Editing a minibinder against MraZ

The target was the bacterial transcriptional regulator MraZ.

Target sequence: MLNLLGEYQCKLDAKGRLGLPSGLRKQLGEAEKMGFVLNRDIFEACLVLYPSEEWKKISKQVAGLNRFVKKNAMFIRRFNNGATPVELDASARINMPPRLMEYAGLEKEVIVIGNGERIEIWDKAKYESFMDEDVDFASLSEEVMGGLDQDVDA

Starting binder sequence: SIAPVLEALLEIIRALKDGEGDPSDLLDALEDIYFSLIETNASPEDRERVRERMRAIRRLIFRRYRSQ

In silico complex, binder last:
Amino acid sequence: MLNLLGEYQCKLDAKGRLGLPSGLRKQLGEAEKMGFVLNRDIFEACLVLYPSEEWKKISKQVAGLNRFVKKNAMFIRRFNNGATPVELDASARINMPPRLMEYAGLEKEVIVIGNGERIEIWDKAKYESFMDEDVDFASLSEEVMGGLDQDVDA
Amino acid sequence: SIAPVLEALLEIIRALKDGEGDPSDLLDALEDIYFSLIETNASPEDRERVRERMRAIRRLIFRRYRSQ
Repeated sequence: MLNLLGEYQCKLDAKGRLGLPSGLRKQLGEAEKMGFVLNRDIFEACLVLYPSEEWKKISKQVAGLNRFVKKNAMFIRRFNNGATPVELDASARINMPPRLMEYAGLEKEVIVIGNGERIEIWDKAKYESFMDEDVDFASLSEEVMGGLDQDVDA
Repeated sequence: SIAPVLEALLEIIRALKDGEGDPSDLLDALEDIYFSLIETNASPEDRERVRERMRAIRRLIFRRYRSQ
């Protein structure tokens, strides 16, 4: 079971390739050889690099959604049309698809993050803004509890 | 009803507050909750509001990875 950890500052090269950090490669072990899928994140404007086994799990979960609901069919379509199989080259680099780089707003400096069973790739400036936003437990709990009170009243 | 989704989110928030749970397990749980939200009849506005709370929770989980 993968438990990928670590935050790494990386740079895209002139050809739009991204070298996978050696620390993550060591943690991936044999999974590195099984291939990857790069896709848009479902929450943030960043990219997710899924090891193939993790991709099989999430794509099965997405395929299991009730596609007779129009908004689910639209989500399934968007999720699938962003997915791009990628492989590491001999120098352990990934060729980043231009449309995915544009989606995530990737410039030269990126942050690569081990995140359990998957890897996230962020534009550095966007990542730092994401991590700098004020969020605390009390405010978050109040907001969620407020939604619960509202739903119960309905 | 989105009440079960909101209750599950509160459990993740409690686990984070108490320092319980491995961050990767919490991310997996949060993703499962998101797919549960998609299966509800929630309005687009409620769905987006809950999604924004999930993003805040994800940020707290990421901070725990960073501090680890």

All structures and binding effects described here were computed, and none has been tested by experiment.

1. The first variant was R58K/F62M, in binder helix 3. R58 formed salt bridges with target D41 and E120, while F62 lay against target N115, E120, F130 and M131. Predicted affinity rose, making this the running best. K58 preserved the salt bridges, and M62 exchanged target N115 for I113. Flexible methionine may have fitted this partly hydrophobic patch better than a rigid ring, though either edit could have been responsible.

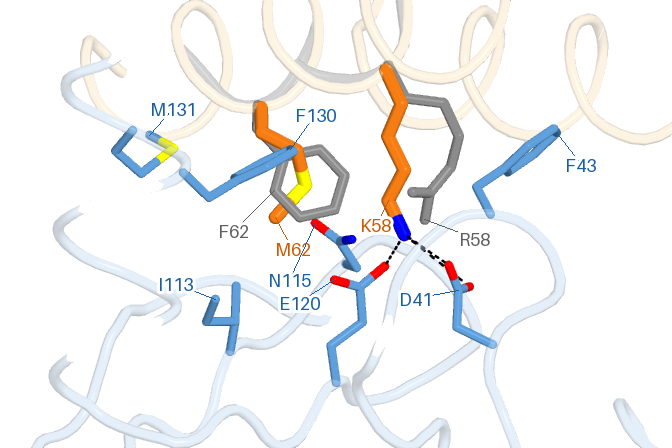
R58K and F62M near target D41, F43, I113, E120 and F130, with old side chains gray, new ones orange and target residues blue. Dashes in these pictures mark polar contacts in a single prediction; some don't hold up in repeat predictions, and the text doesn't count them.

2. Next came Y34F/R63K. Y34, in helix 2, rested on target I42, F43 and F75; R63, in helix 3, hydrogen-bonded to the backbone of target M131 and E133. The pair was predicted to improve binding and was kept. F34 retained the same neighbors. K63 lost the bond to M131 but gained a salt bridge with target D134, a plausible source of the benefit.

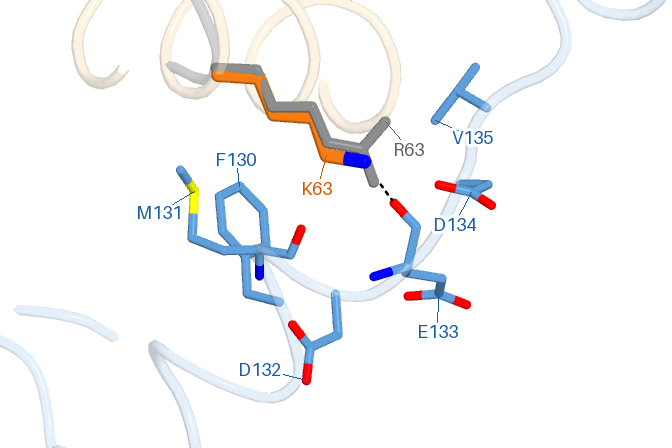
R63K beside target M131, E133 and D134.

3. R47F/R53I replaced two helix 3 arginines. R47 hydrogen-bonded to target N72 near the like-charged K71, and R53 lay along target L140, E143 and V144, pairing with the charge of E143. Predicted affinity was essentially unchanged, so neither edit was adopted. F47 found no stable partner, and I53 still touched E143 and V144. Relief of repulsion may have offset the lost polar bonds.

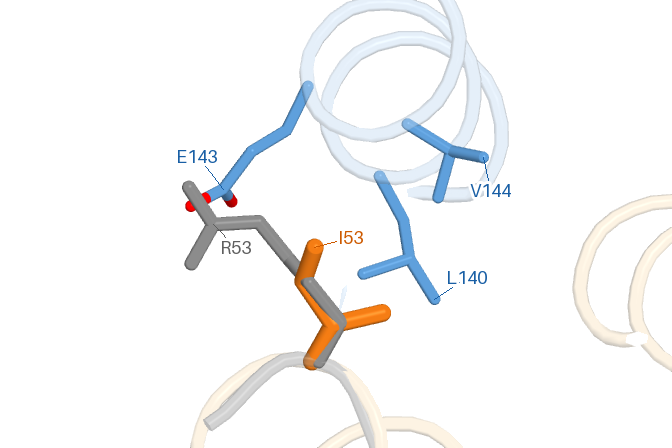
R53I with target L140, E143 and V144.

4. In R53I/K58R, the same edit at 53 accompanied a reversal at 58, where lysine bridged target D41 and E120. The predicted effect was negative, and the running best stood. R58 kept both salt bridges, but I53 lost the one to target E143, and binder R55 slipped off target F43. Together with variant 1, this hinted that lysine suited the acidic site better than bulkier arginine.

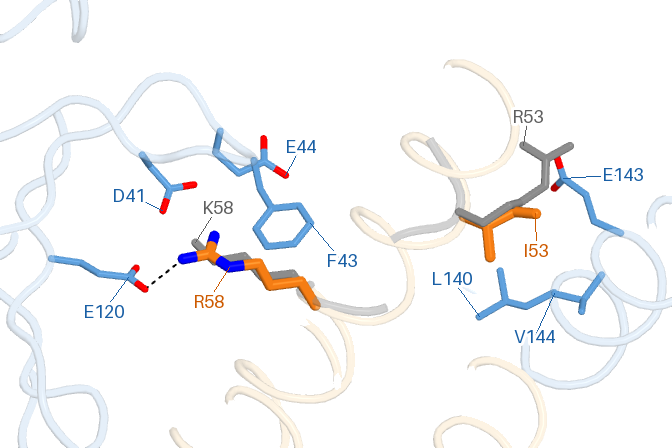
K58R and R53I with target D41, F43, E120, L140, E143 and V144.

5. A3F/M62Y introduced two aromatic rings. A3, in helix 1, only grazed target L148 and V152, whereas M62 sat against target I113, F130 and M131. Predicted affinity fell, and the variant was dropped. F3 reached V152, and Y62 hydrogen-bonded to target N115 and E120 but left I113. Binder Y65 also changed partners. As with the original phenylalanine, a ring at 62 may have fitted less well than methionine.

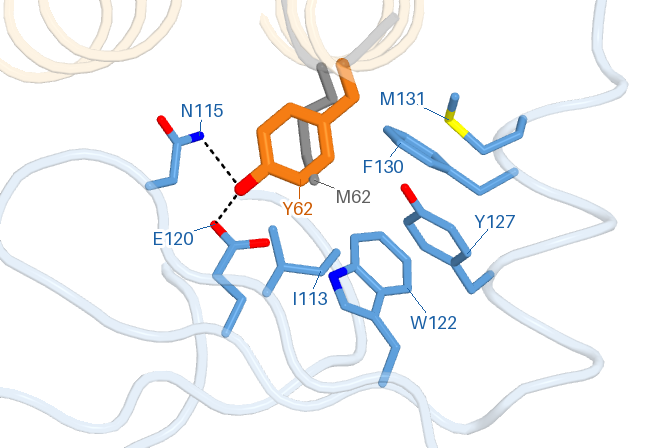
M62Y among target I113, N115, E120, F130 and M131.

6. L27S/Y65L altered residues in helices 2 and 3 that both touched target N115; Y65 also hydrogen-bonded to the backbone of target G116. Predicted affinity was higher, and both edits entered the running best. S27 made a hydrogen bond to N115, while L65 stayed against it without the G116 bond. A small hydroxyl group probably suited the asparagine's amide better than leucine had, although S27 was never tested separately.

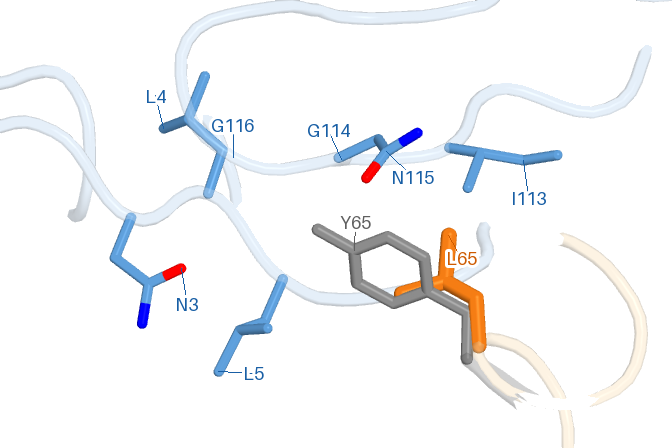
Y65L near target I113, G114, N115 and G116.

7. I57M/K63F changed helix 3, where I57 brushed target L140 and K63 engaged the backbone of target M131 and E133 and the charge of D134. Predicted affinity fell sharply, and the pair was discarded. M57 settled against L140, but F63 kept only its packing with M131. Phenylalanine could supply neither side-chain hydrogen bonds nor positive charge to this acidic loop, which likely outweighed the added packing.

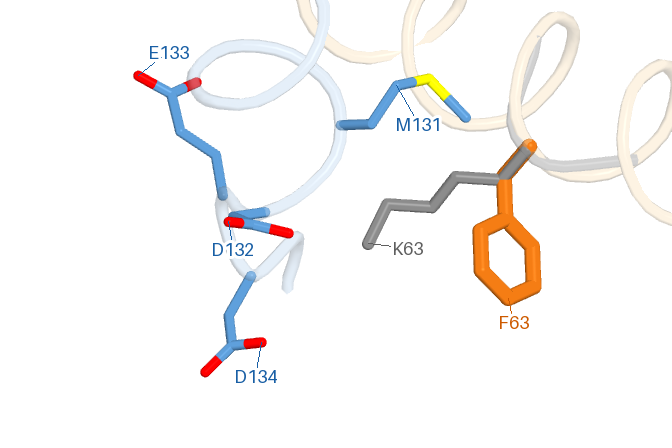
K63F beside target M131, D132, E133 and D134.

8. The next variant was F35Q/P44W. F35, in helix 2, nestled among target I42, I58, Q61, V62, L65 and F75, while P44, in helix 3, scarcely reached target K71. The predicted effect was strongly negative, leaving the running best in place. Q35 only skimmed the patch, and W44 had no lasting target contact. Removing a large nonpolar ring from hydrophobic surroundings was the likeliest cause.

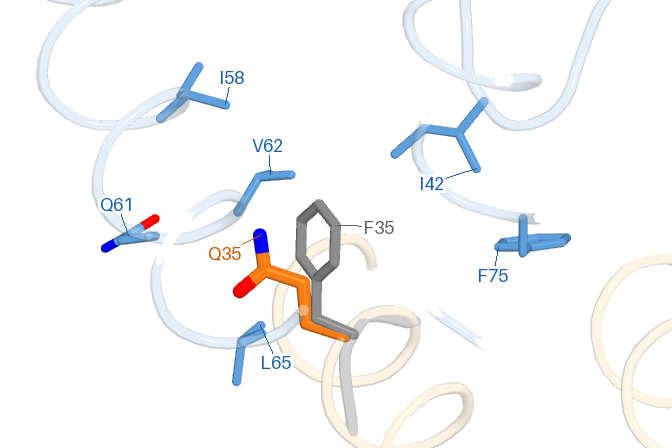
F35Q with target I42, I58, Q61, V62, L65 and F75.

9. S1T/L30V introduced two beta-branched residues. S1, at the binder's N terminus, hydrogen-bonded to target D151 and, through backbone, to D153; L30, in helix 2, touched target F43. The pair was predicted to impair binding severely and was not kept. T1 lost both bonds, while V30 still reached F43. The lost bonds or valine's poorer helix propensity may have contributed, but the contacts did not clearly explain so large a drop.

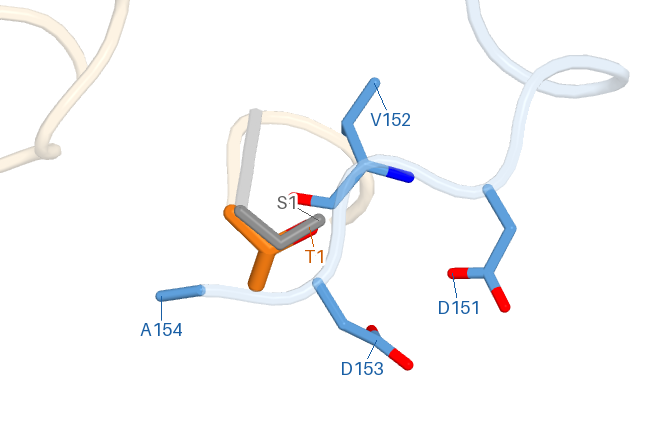
S1T near target D151, V152, D153 and A154.

10. E31I/R53I replaced two charged residues. E31, in helix 2, formed a salt bridge with target R118 but also lay against the nonpolar I42 and I58; R53 ran along target L140, E143 and V144. Predicted affinity rose, giving a new running best. I31 touched its surroundings only lightly, binder D28 took over the bridge to R118, and I53 kept arginine's neighbors. Since R53I had brought no gain in earlier pairings, removing a carboxylate from hydrophobic surroundings was the more plausible explanation.

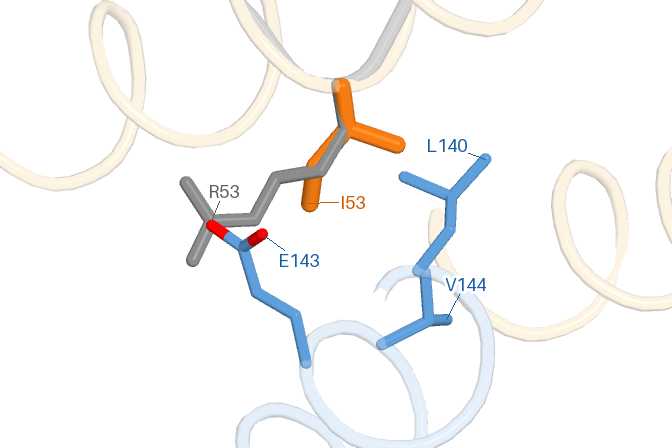
R53I against target L140, E143 and V144.

11. S1Y/I31W enlarged S1, which hydrogen-bonded to target D151, and I31, which sat loosely near target I42, F43, I58, Q61 and R118. Predicted affinity was much lower, and both edits were rejected. Y1 lost its hydrogen bond. W31 made new contacts, including target F79 and a bond to Q61, but binder F35 lost target I58. Tryptophan may have crowded F35, though the lost terminal bond also echoed variant 9.

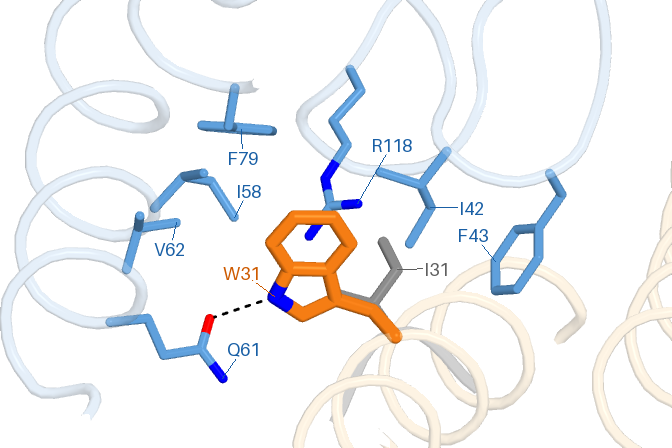
I31W among target I42, F43, I58, Q61, F79 and R118.

12. P23M/T40N edited the two ends of helix 2, where P23 had marginal contact with target N115 and T40 with target K71. The predicted effect was negative, so the running best was retained. M23 had no consistent partner, and N40 remained peripheral. The contacts offered no clear explanation; the binder's own fold may have been affected.

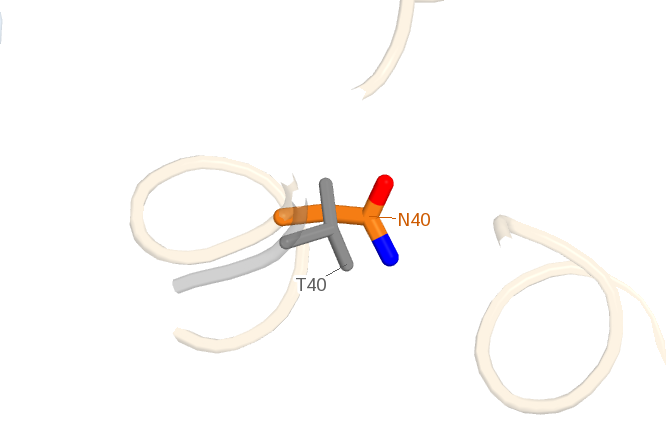
T40N, with no target residue close enough to be drawn.

13. R47F/R51F put phenylalanines into helix 3. R47 lay against the like-charged target K71, and R51 hydrogen-bonded to the backbone of target I42. The edits were predicted to improve binding and were carried forward. F47 again made no stable contact, but F51 rested on target I42 and F43, and binder R55 gained packing with F43 and a salt bridge to target E44. Covering this exposed hydrophobic loop probably helped, perhaps alongside reduced repulsion from K71.

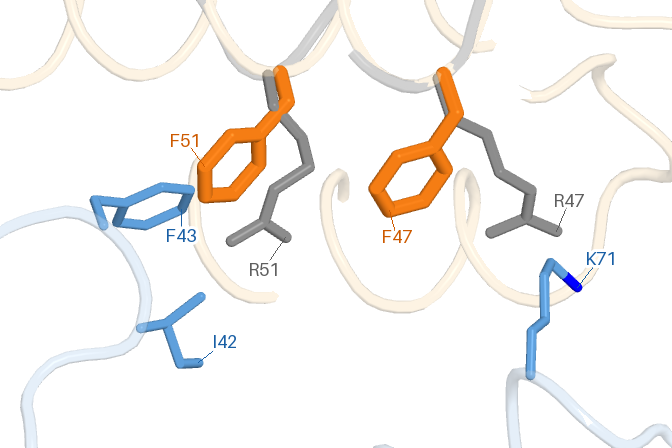
R51F and R47F with target I42, F43 and K71.

14. E39Q/R49K involved E39, in helix 2 against target L65, and R49, in helix 3 just within reach of target E143. Predicted affinity held about steady, and the variant was set aside. Both new residues kept the old contacts. Packing on a leucine presumably needed no charge, and position 49 seemed too peripheral to matter much.

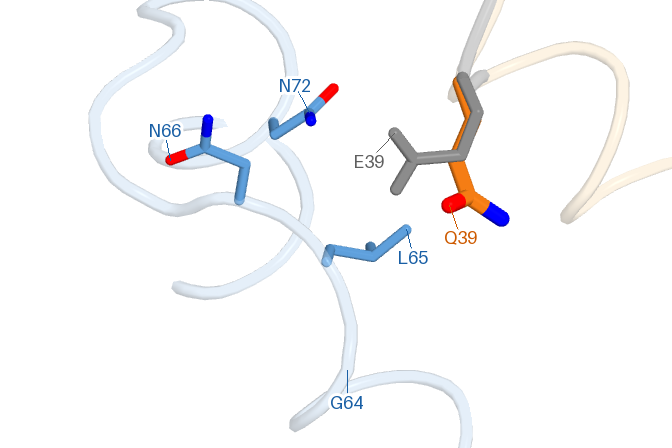
E39Q near target G64, L65, N66 and N72.

15. D32E/F34Y lengthened D32, which hydrogen-bonded to target Q61, and restored the hydroxyl at F34, which lay on target I42, F43 and F75. The predicted effect was neutral, and the running best stayed. E32 lost the hydrogen bond, while Y34 kept the same packing. Unless the edits offset each other, neither that bond nor the hydroxyl mattered much.

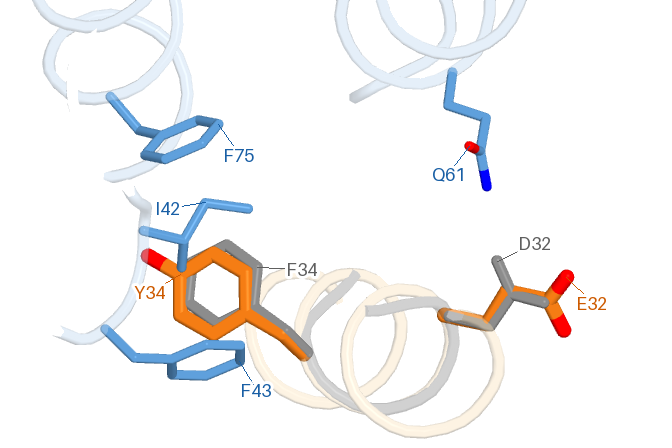
F34Y and D32E with target I42, F43, Q61 and F75.

16. F34Y/R59K paired that tyrosine with an edit in helix 3. R59 touched target F130, E133 and V135, with a salt bridge to E133 and a hydrogen bond to the F130 backbone. Predicted affinity hardly moved, and neither edit was kept. Y34 packed as before, and K59 lost only the backbone bond. Either ring seemed acceptable at 34, and either long basic side chain at 59.

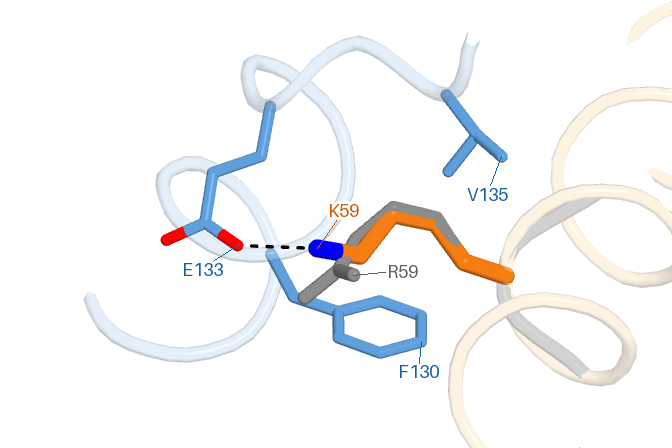
R59K beside target F130, E133 and V135.

The best design overall was variant 13, carrying L27S/E31I/Y34F/R47F/R51F/R53I/R58K/F62M/R63K/Y65L. Its predicted affinity was far higher than the starting binder's, and its interface was modeled with confidence.

Final binder sequence: SIAPVLEALLEIIRALKDGEGDPSDLSDALIDIFFSLIETNASPEDFERVFEIMRAIKRLIMKRLRSQ

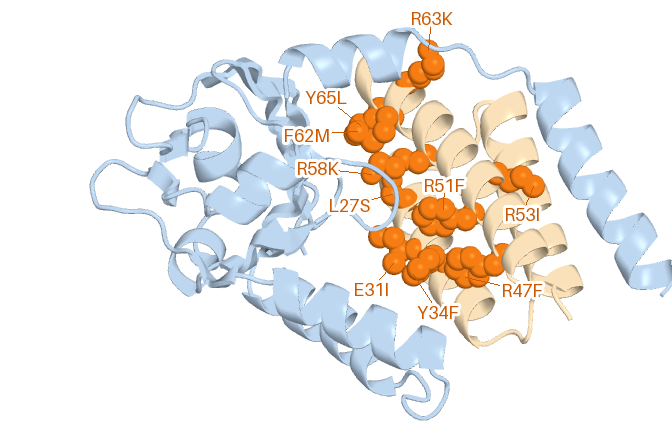
The final complex, with the target pale blue, the binder pale orange and side chains that differ from the start as orange spheres.

Because edits came in pairs, individual preferences remain inferences. The predictions favor aromatic side chains at binder positions 34, 35 and 51, covering the hydrophobic surface around target I42, F43, L65 and F75, with a moderately sized nonpolar residue at 31. They favor positive charge facing the acidic loops and strand: lysine at 58 for target D41 and E120, lysine at 63 near target E133 and D134, and arginine or lysine at 59. Methionine at 62 suits target I113 and F130, and serine at 27 with leucine at 65 suits target N115. Binder L6, L10, I13, L16 and L60, which were never varied, cover the target's nonpolar surface from V135 to L148.

The models argue against a polar residue at 35, rings at 62 or 63, tryptophan at 31, and replacing S1 or shortening L30. Extra contacts alone did not ensure a better prediction, particularly when established ones were lost.